# Changing a minibinder against Arabidopsis WHY3

The target was the chloroplastic single-stranded DNA-binding protein WHY3 from Arabidopsis thaliana.

Target sequence: QNAEVSSPRFYVGHSIYKGKAALTIEPRAPEFVALESGAFKLTKEGFLLLQFAPAAGVRQYDWSRKQVFSLSVTEIGNLVSLGPRESCEFFHDPFKGKGSDEGKVRKVLKVEPLPDGSGRFFNLSVQNKLLNVDESVYIPITKAEFAVLISAFNFVLPHLIGWSAFANSIKPEDSNRLNNASPKYGGDYEWSR

Starting binder sequence: QRDDEQSGDGRRFENPGDRPEFLATQAELLIRRARRRYSDADLARFRELYREYQRTGFLTSEELRELERLIAEFARRLR

Co-folded model of the target and the binder:
């Protein structure tokens, strides 16, 4: 069965350009499956795709050498909760649990304060021994640039866990009508602890 | 398509970028080794999916399933 690949309706993101590298950050939508009941169930949370391209000259970047890192909802949570002097580091092993090649692809994203207090740096190190890749891309981020990222991350988080689909389904209903409708609605007690 | 893992009952991939990286790496290794064994038509879909991953850093679940099927068929032909 050759279903056509569904392209996103919007390509959105935010880019930061520096002398050593460029960083682009793009959200990726959550995925759902339709149930027999007609309801939808979240099957994959959304994430943030980070793309790092090393500089290739003045205001030029080599996107053919880009390295990527996908931040999960939990990792985004760690990032947005950082205090001014705190650091975070994320490690991905795509071959974990995949037999003899486990550990041969290692991706490490570091987010640390700059020593002079001017902002933070992001550093992505990618080792792929199977393809002979050993790259590291570093980009310094100002306080203002980081504030923009944090604001965007906080905004997108509920969308990545699928709550925008829930929010879009909420409609005001007359309580008397709901009490006379199908009992599949749980009534007031559904919200008790 | 559904989860195409055999009756696997745990997480197959820990992080959201892991499956595409895993499959893209396998695809590139197969392309490098089997270039002379496959026609241009056989390789065209591999190249298209790999190029899409390189361009966007992402493949849809359907694209990943297709890539996984192609990898399995390619590996079988090499035996």
């Amino acid at each position: 069965q050759n279903a056509e690949v569904s392209s996103p309706r919007f390509y959105v993101g935010h880019s930061i350009y520096k002398g050593k590298a460029a960083l682009t950050i793009e959200p990726r939508a959550p995925e759902f499956v339709a149930l027999e009941s007609g309801a939808f169930k979240l099957t994959k949370e959304g994430f943030l795709l980070l793309q790092f391209a090393p500089a290739a000259g003045v205001r030029q970047y080599d996107w053919s050498r880009k390295q990527v890192f996908s931040l999960s909802v939990t990792e985004i949570g760690n990032l947005v909760s950082l205090g001014p002097r705190e650091s975070c580091e994320f490690f991905h092993d795509p071959f974990k649990g995949k037999g003899s090649d486990e550990g041969k692809v290692r991706k490490v994203l570091k987010v640390e304060p700059l020593p002079d207090g001017s902002g933070r740096f992001f550093n992505l190190s990618v080792q792929n021994k199977l393809l002979n890749v050993d790259e590291s891309v570093y980009i310094p981020i100002t306080k203002a640039e980081f504030a923009v990222l944090i604001s965007a991350f906080n905004f997108v988080l509920p969308h990545l866990i699928g709550w925008s689909a829930f929010a879009n389904s909420i409609k005001p209903e007359d309580s008397n009508r709901l009490n006379n409708a199908s009992p599949k609605y749980g009534g007031d007690y559904e919200w008790s602890r | 398509q559904r989860d195409d893992e055999q009756s696997g009952d745990g997480r197959r991939f820990e992080n959201p970028g892991d499956r595409p990286e895993f499959l893209a790496t396998q695809a590139e290794l197969l392309i490098r080794r089997a270039r002379r064994r496959y026609s241009d038509a056989d390789l065209a879909r591999f190249r298209e999916l790999y190029r899409e991953y390189q361009r966007t850093g992402f493949l849809t679940s359907e694209e990943l399933r297709e890539l996984e099927r192609l990898i399995a068929e390619f590996a079988r032909r090499l035996r």

Every structure and effect described here was predicted, and none was measured.

## Round 1: Phe22→Tyr and Gln26→Arg

Phe22→Tyr and Gln26→Arg, both in the binder's helix 2, had a neutral predicted effect. Tyr22 kept the old ring's contacts with target Phe95 and Lys98 and added Pro94. Arg26 reached target Phe95, where glutamine had lacked a steady partner. The extra contacts brought no net benefit, so the starting design remained the parent, the best design so far.

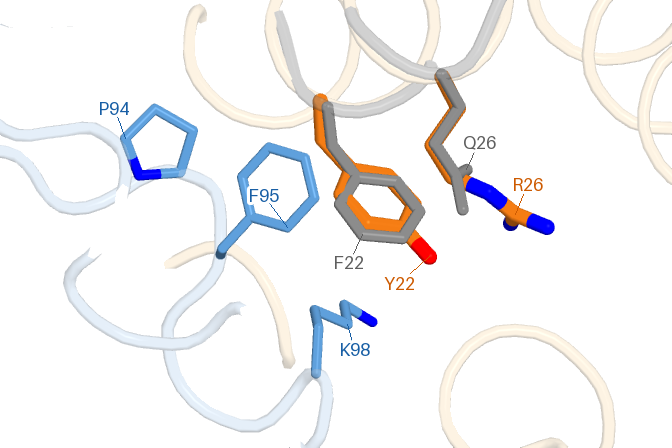
Phe22→Tyr and Gln26→Arg beside target Pro94, Phe95 and Lys98, with old side chains gray, new ones orange and target residues blue. Here and below, any dashes link polar atoms that lie close in one sampled model; only those that persist from model to model count as bonds in the text.

## Round 2: Phe13→Gln and Arg32→Met

The predicted effect of Phe13→Gln, in the loop before helix 2, with Arg32→Met, in that helix, was strongly negative. In the parent, Phe13 lay against target Lys98 and Arg32 against target Leu131. The variant could not be placed with confidence and was dropped. Losing a ring that can cover lysine's hydrocarbon stem may have contributed.

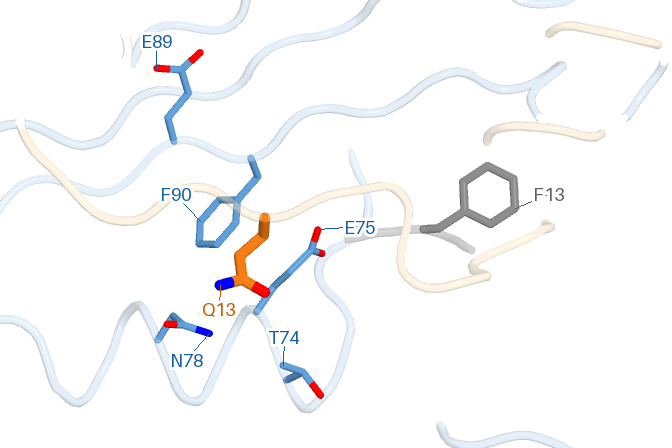
Phe13→Gln, with the parent overlaid on the new pose, near target Thr74, Glu75, Asn78, Glu89 and Phe90.

## Round 3: Phe22→Tyr and Gly57→Ala

Pairing Phe22→Tyr with Gly57→Ala, in the loop after helix 3, gave a slightly positive predicted effect. Tyrosine met target Phe95 and Lys98 as phenylalanine had. Gly57 had only grazed target Leu49, Lys66 and Val68, whereas alanine settled against Leu49. A methyl group beside leucine plausibly helped, though it was not tested alone. Both changes were carried forward.

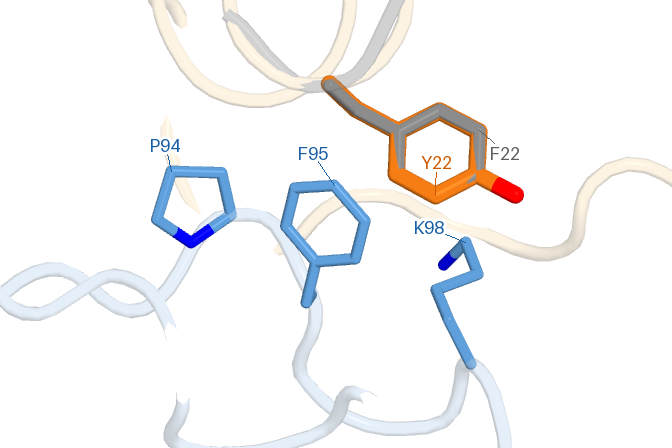
Phe22→Tyr beside target Pro94, Phe95 and Lys98.

## Round 4: Gly17→His and Gln26→Arg

Gly17→His, just before helix 2, and Gln26→Arg made no appreciable predicted difference, and neither was kept. Like glycine, His17 only brushed target Ser70, now also skimming Ser72, while Arg26 firmed up a faint contact with target Phe95. The binder shifted, however, and its loop lost contacts with target Lys98 and His92, perhaps cancelling any gain.

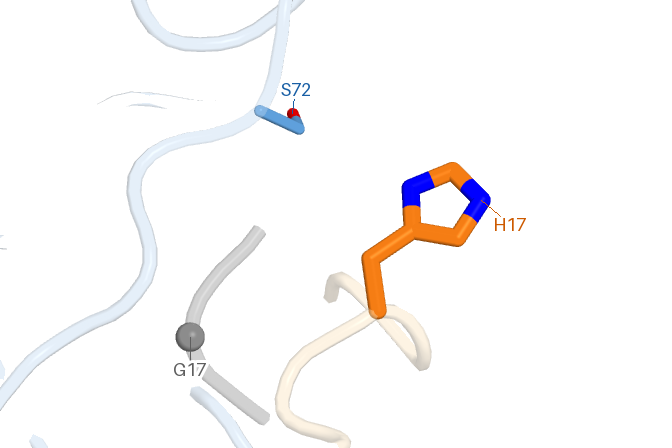
Gly17→His near target Ser72, with the parent overlaid on the new pose.

## Round 5: Gly17→His and Leu67→Phe

When Gly17→His came with Leu67→Phe, in helix 4, the predicted effect was negative and the parent stood. His17 now rested on target Phe47, Ser70 and Ser72, but binder Pro16 lost its hold on the first two, suggesting competition between neighbours. Binder position 67 had no steady target contact before or after, so its part was unexplained.

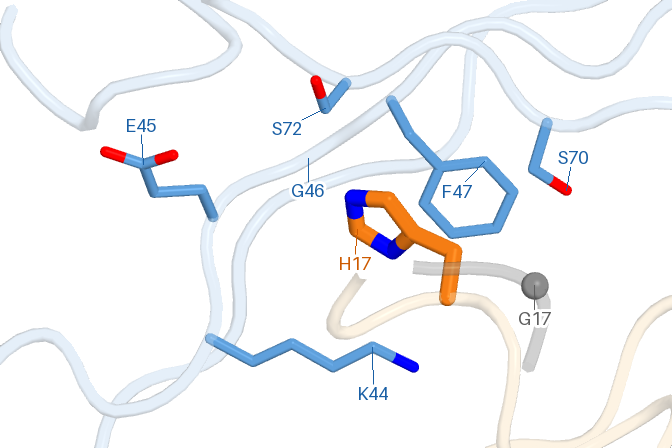
Gly17→His among target Lys44, Phe47, Ser70 and Ser72.

## Round 6: Arg11→Tyr and Thr56→Val

Arg11→Tyr, in the early loop, and Thr56→Val, in helix 3, were predicted to be neutral together and were set aside. Binder position 11 traded a glancing contact with target Lys98 for packing against Gly97. Valine preserved threonine's contact with the target's own Tyr11 and its backbone hydrogen bond to target Arg28, which needs no side-chain hydroxyl.

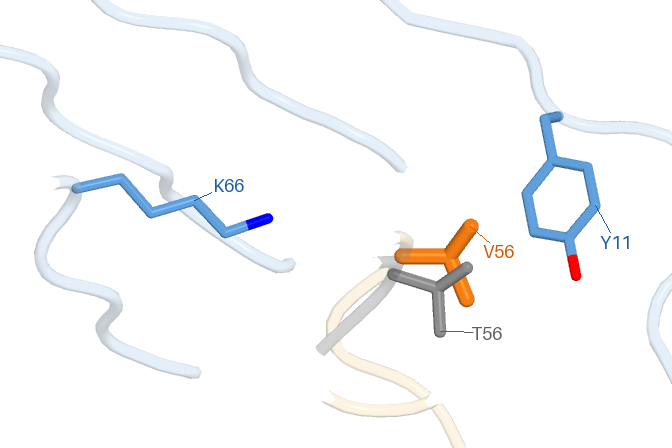
Thr56→Val beside target Tyr11 and Lys66.

## Round 7: Pro16→Ala, Glu21→Asn and Ser61→Ala

A negative predicted effect followed Pro16→Ala, Glu21→Asn and Ser61→Ala, leaving the parent in place. In helix 2, the shorter, uncharged Asn21 still touched target Pro94 but lost glutamate's salt bridge to Lys107, a plausible cost. There were other losses too: loop residue Ala16 kept target Phe47 but left Ser70 and Ser72, and Ala61 in helix 4 gave up a hydrogen bond to target Glu31.

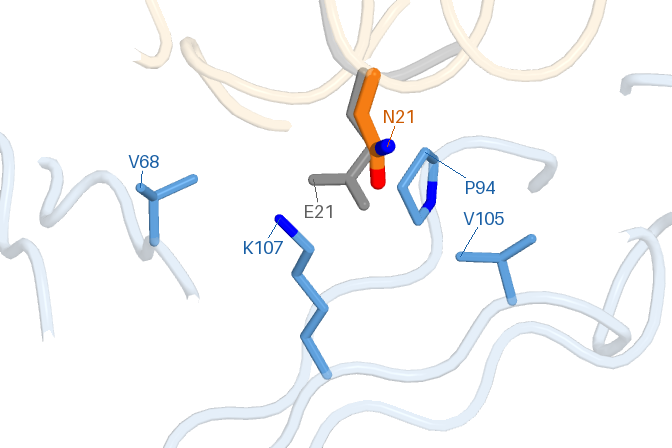
Glu21→Asn beside target Val68, Pro94, Val105 and Lys107.

## Round 8: Pro16→Ala and Phe58→Met

The loop changes Pro16→Ala and Phe58→Met left the prediction essentially unchanged and were not adopted. Ala16 held target Phe47 and Ser72, though not Ser70. Met58 took over the ring's contact with target Arg28 and added Tyr11. Alanine thus seemed tolerable at position 16, pointing suspicion toward the other changes in round 7.

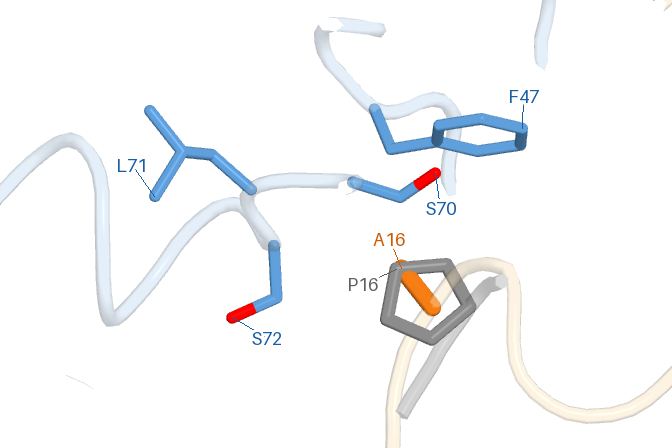
Pro16→Ala beside target Phe47, Ser70, Leu71 and Ser72.

## Round 9: Asp18→Met and Glu21→Gln

For Asp18→Met with Glu21→Gln, early in helix 2, the predicted effect was strongly negative. Both acids had lain against target Pro94, with Glu21 also pairing with Lys107. No reliable pose emerged, and the variant was discarded. Glutamine has glutamate's length without its charge, so this again suggested a role for the salt bridge, although losing Asp18 may have mattered as much.

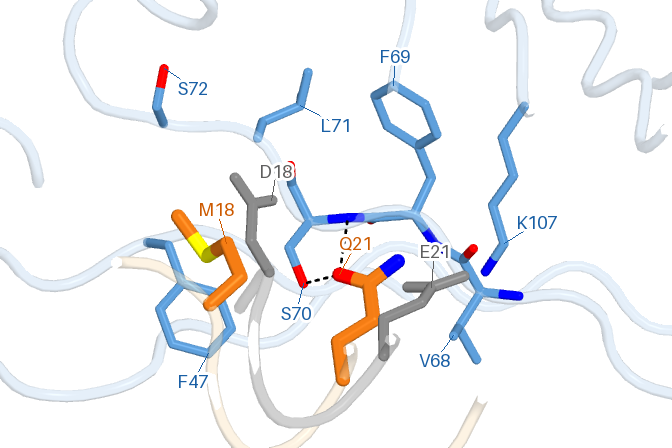
Asp18→Met and Glu21→Gln, with the parent overlaid on the new pose, near target Phe47, Val68, Ser70 and Lys107.

## Round 10: Glu14→Gln and Tyr22→Trp

Glu14→Gln and Tyr22→Trp were negative in their joint predicted effect and were dropped. In the loop, Gln14 still touched target Lys96 but could not form the former salt bridge. Trp22 added target Pro94 to Phe95 and Lys98, while binder Glu21 lost packing against target Lys107. Either the missing charge or the bulkier ring could have been responsible.

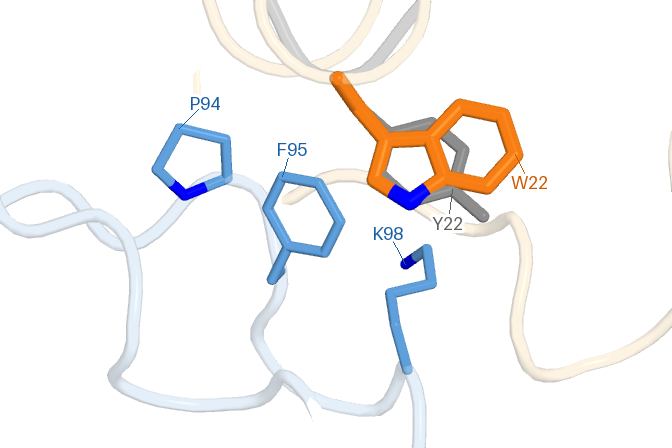
Tyr22→Trp beside target Pro94, Phe95 and Lys98.

## Round 11: Thr25→Lys, Glu28→Asn and Arg32→Leu

Thr25→Lys, Glu28→Asn and Arg32→Leu, along one face of helix 2, had a large negative predicted effect. Thr25 had nestled among target Phe95, Leu130 and Leu131 and hydrogen-bonded to Asn128; lysine retained only Phe95. Binder positions 28, 29 and 32 also lost touch with those leucines. A long, charged side chain probably suited this hydrophobic patch poorly. The parent was retained.

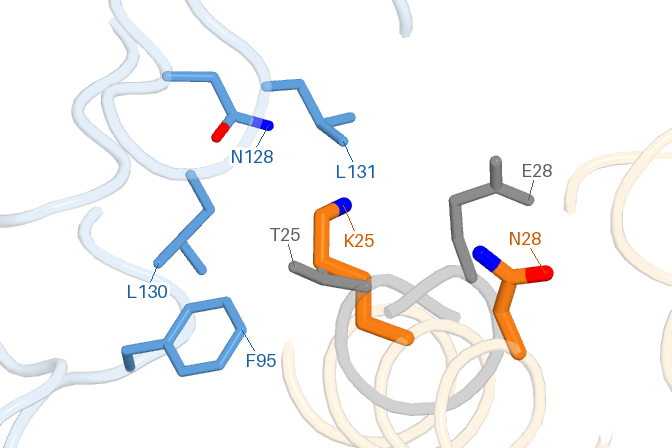
Thr25→Lys and Glu28→Asn beside target Phe95, Asn128, Leu130 and Leu131.

## Round 12: Glu52→Phe and Tyr53→Ala

The predicted effect of Glu52→Phe and Tyr53→Ala, in helix 3, was negligible, so neither was kept. The old residues had only skimmed target Tyr11 and Val68, respectively, and the new ones found no steady partner. The binder shifted and lost backbone hydrogen bonds to target Lys66 while gaining a bond to Leu131, possibly an even trade.

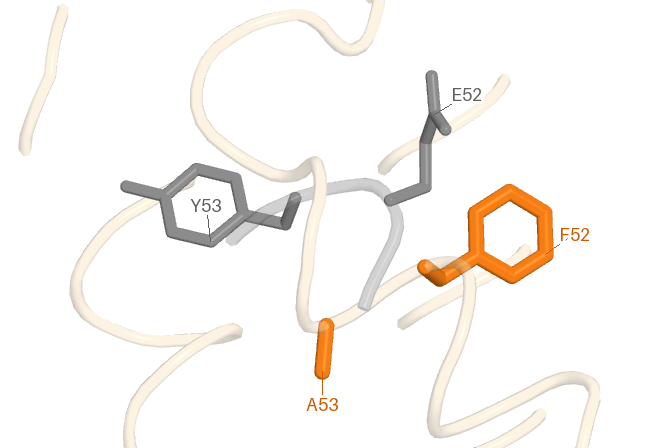
Glu52→Phe and Tyr53→Ala, with the parent overlaid on the new pose and no target residue near enough to draw.

## Round 13: Gln26→Arg and Leu29→Ala

Combining Gln26→Arg with Leu29→Ala in helix 2 produced a positive predicted effect, and both entered the parent. Arg26 lay against target Phe95, which glutamine had hardly reached. Ala29 largely withdrew from target Leu130 and Leu131, but binder Arg32 now leaned on Leu131 and hydrogen-bonded to its backbone. Since Arg26 had appeared in neutral pairs before, the smaller residue at 29 may have helped by making room for Arg32.

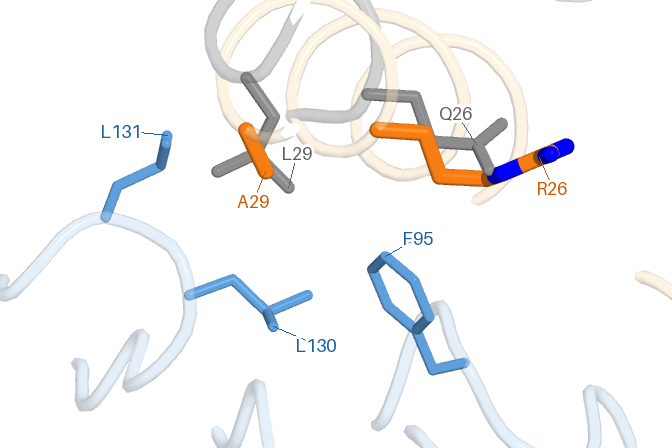
Gln26→Arg and Leu29→Ala beside target Phe95, Leu130 and Leu131.

## Round 14: Gly17→His, Pro20→Glu and Tyr50→Gln

With Gly17→His, Pro20→Glu and Tyr50→Gln, the predicted effect was positive, and all three were carried forward. Where glycine had scarcely met the target, His17 covered target Phe47 and Leu49 and made a backbone hydrogen bond to Ser70, this time without displacing binder Pro16. Glu20, in helix 2, just reached target Lys44; Gln50, in helix 3, lost tyrosine's faint contact with target Leu131.

Histidine had not helped in rounds 4 and 5. Removing the rigid Pro20 may have let it settle differently, but no variant isolated that possibility.

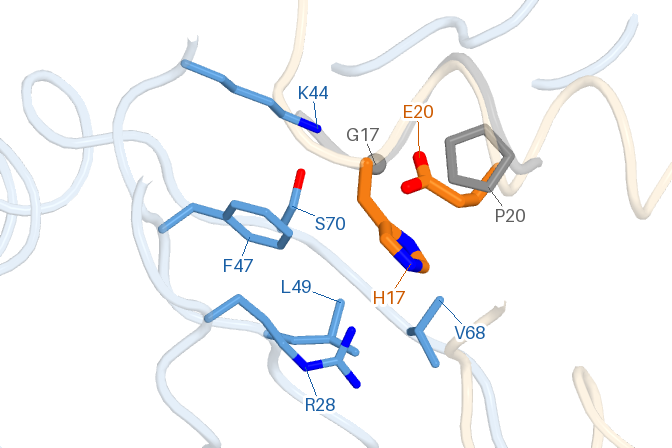
Gly17→His and Pro20→Glu beside target Lys44, Phe47, Leu49 and Ser70.

## Round 15: Pro16→Ala and His17→Asp

The adjacent loop changes Pro16→Ala and His17→Asp had a negative predicted effect and were discarded. Asp17 hydrogen-bonded to target Ser70 but abandoned Phe47 and Leu49, while Ala16 lost target Ser70 and Ser72. Given alanine's earlier tolerance, the likelier cost was replacing a ring with a small, charged group beside a hydrophobic surface.

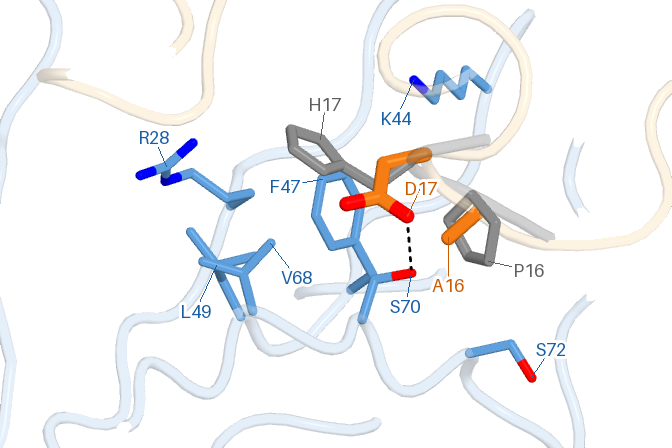
Pro16→Ala and His17→Asp beside target Phe47, Leu49, Ser70 and Ser72.

## Round 16: Phe13→Gln and Arg65→Ser

Phe13→Gln with Arg65→Ser, in helix 4, came out negative in the prediction, and the parent stayed. Gln13 left target Lys98 to hydrogen-bond with His92 and the Phe91 backbone. The binder moved, losing the bonds from its Arg12 and Glu14 to target Lys98 and Lys96. Position 65 made no steady contact in either form, suggesting that Phe13 had helped hold the loop in register.

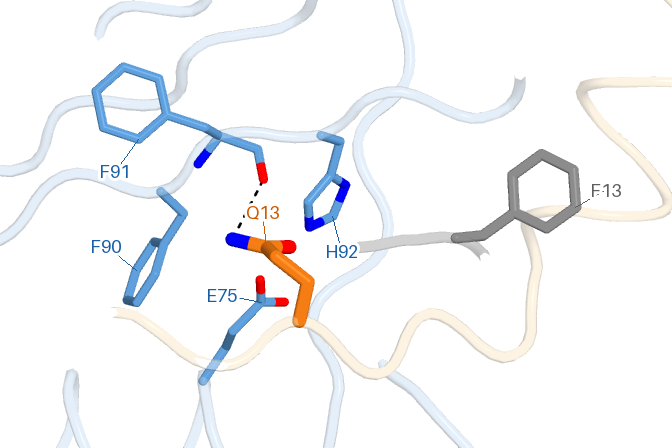
Phe13→Gln, with the parent overlaid on the new pose, near target Glu75, Phe90, Phe91 and His92.

## Round 17: Glu14→Trp, Thr25→Tyr and Ala57→Phe

Introducing Glu14→Trp, Thr25→Tyr and Ala57→Phe had a strongly negative predicted effect; none was kept. Trp14 exchanged the salt bridge to target Lys96 for contacts with Glu75, Phe91 and Asp93. Tyr25 kept target Phe95 but left Leu130 and Leu131 for Pro94, Val105 and Lys107. Phe57 gained target Leu49 and Val68. The large rings all found partners, but in a shifted pose that apparently sacrificed more useful interactions.

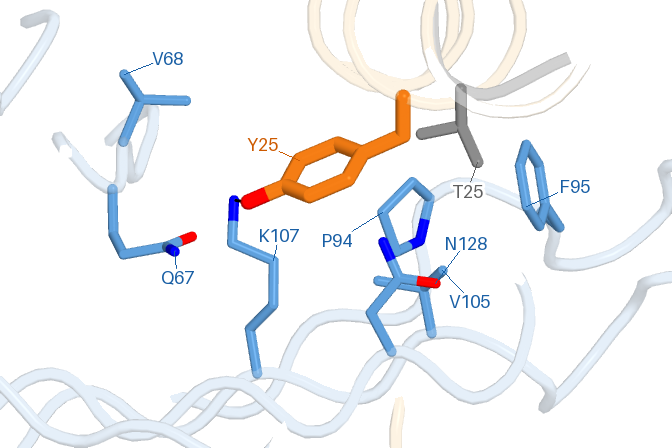
Thr25→Tyr beside target Pro94, Phe95, Val105, Lys107 and Asn128.

## Round 18: Asn15→His and Pro16→Ala

Asn15→His and Pro16→Ala had a neutral predicted effect, leaving the parent unchanged. In the loop, histidine reproduced asparagine's packing and hydrogen bond with target His92. Ala16 kept target Phe47 and the backbone bond to Lys44, while losing Ser70 and Ser72. Binder His17 also lost target Leu49 and its bond to Ser70, so those contacts did not appear indispensable.

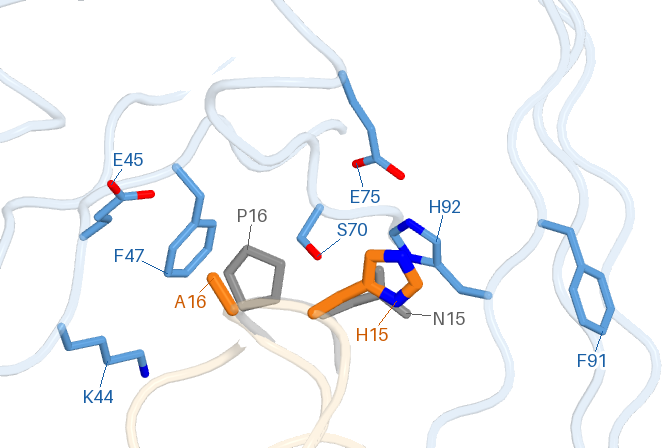
Asn15→His and Pro16→Ala beside target Lys44, Phe47, Ser70 and His92.

## Round 19: Phe13→Tyr, Tyr22→Met and Ser61→Asn

The predicted effect of Phe13→Tyr, Tyr22→Met and Ser61→Asn was negative, and they were dropped. Tyr13 moved from target Lys98 to Ser72, Thr74 and Glu75 as the pose shifted, and binder Glu14 switched from target Lys96 to Lys98. Met22 kept tyrosine's partners and added target Pro94, while position 61 remained peripheral. As in round 16, added polarity at 13 may have drawn the loop away, though losing the ring at 22 could also have counted.

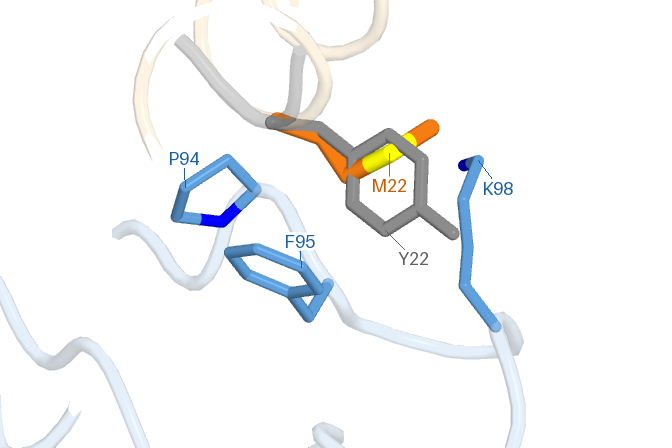
Tyr22→Met beside target Pro94, Phe95 and Lys98.

## The resulting design

The best design came from round 14 and carried Gly17→His, Pro20→Glu, Phe22→Tyr, Gln26→Arg, Leu29→Ala, Tyr50→Gln and Gly57→Ala. Their combined predicted effect relative to the start was strongly positive, and the interface was modelled with confidence.

Final binder sequence: QRDDEQSGDGRRFENPHDREEYLATRAEALIRRARRRYSDADLARFRELQREYQRTAFLTSEELRELERLIAEFARRLR

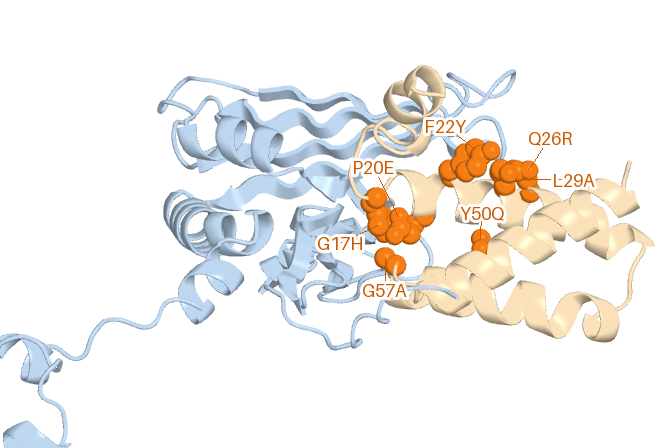
The final complex, with the target pale blue, the binder pale orange and side chains that differ from the start as orange spheres.

## What WHY3 wants from a binder

Changes always came in groups, so preferences at single positions remain inferences. In the binder's loop, the predictions favored phenylalanine at 13 against target Lys98, an acid at 14 for target Lys96, and a hydrogen-bonding residue at 15 for target His92. Target Phe47 accepted proline, or sometimes alanine, at binder position 16. Histidine at 17 was favored only in the company of Glu20 and Gln50.

Along helix 2, they favored Asp18 and Glu21 near target Pro94, with Glu21 pairing with target Lys107, and Tyr22 and Arg26 around target Phe95. Compact Thr25, small Ala29 and the longer Glu28 and Arg32 suited the target's Leu130 and Leu131 patch. Binder residues 54 to 57 held target Lys66 and Arg28 through backbone bonds, and several side chains in and around that stretch could vary.

The predictions disfavored combinations that removed the acids at 14, 18 or 21, made position 13 more polar, put aspartate at 17, or enlarged position 25. New contacts brought no predicted gain when they came with a shift in the binder's pose.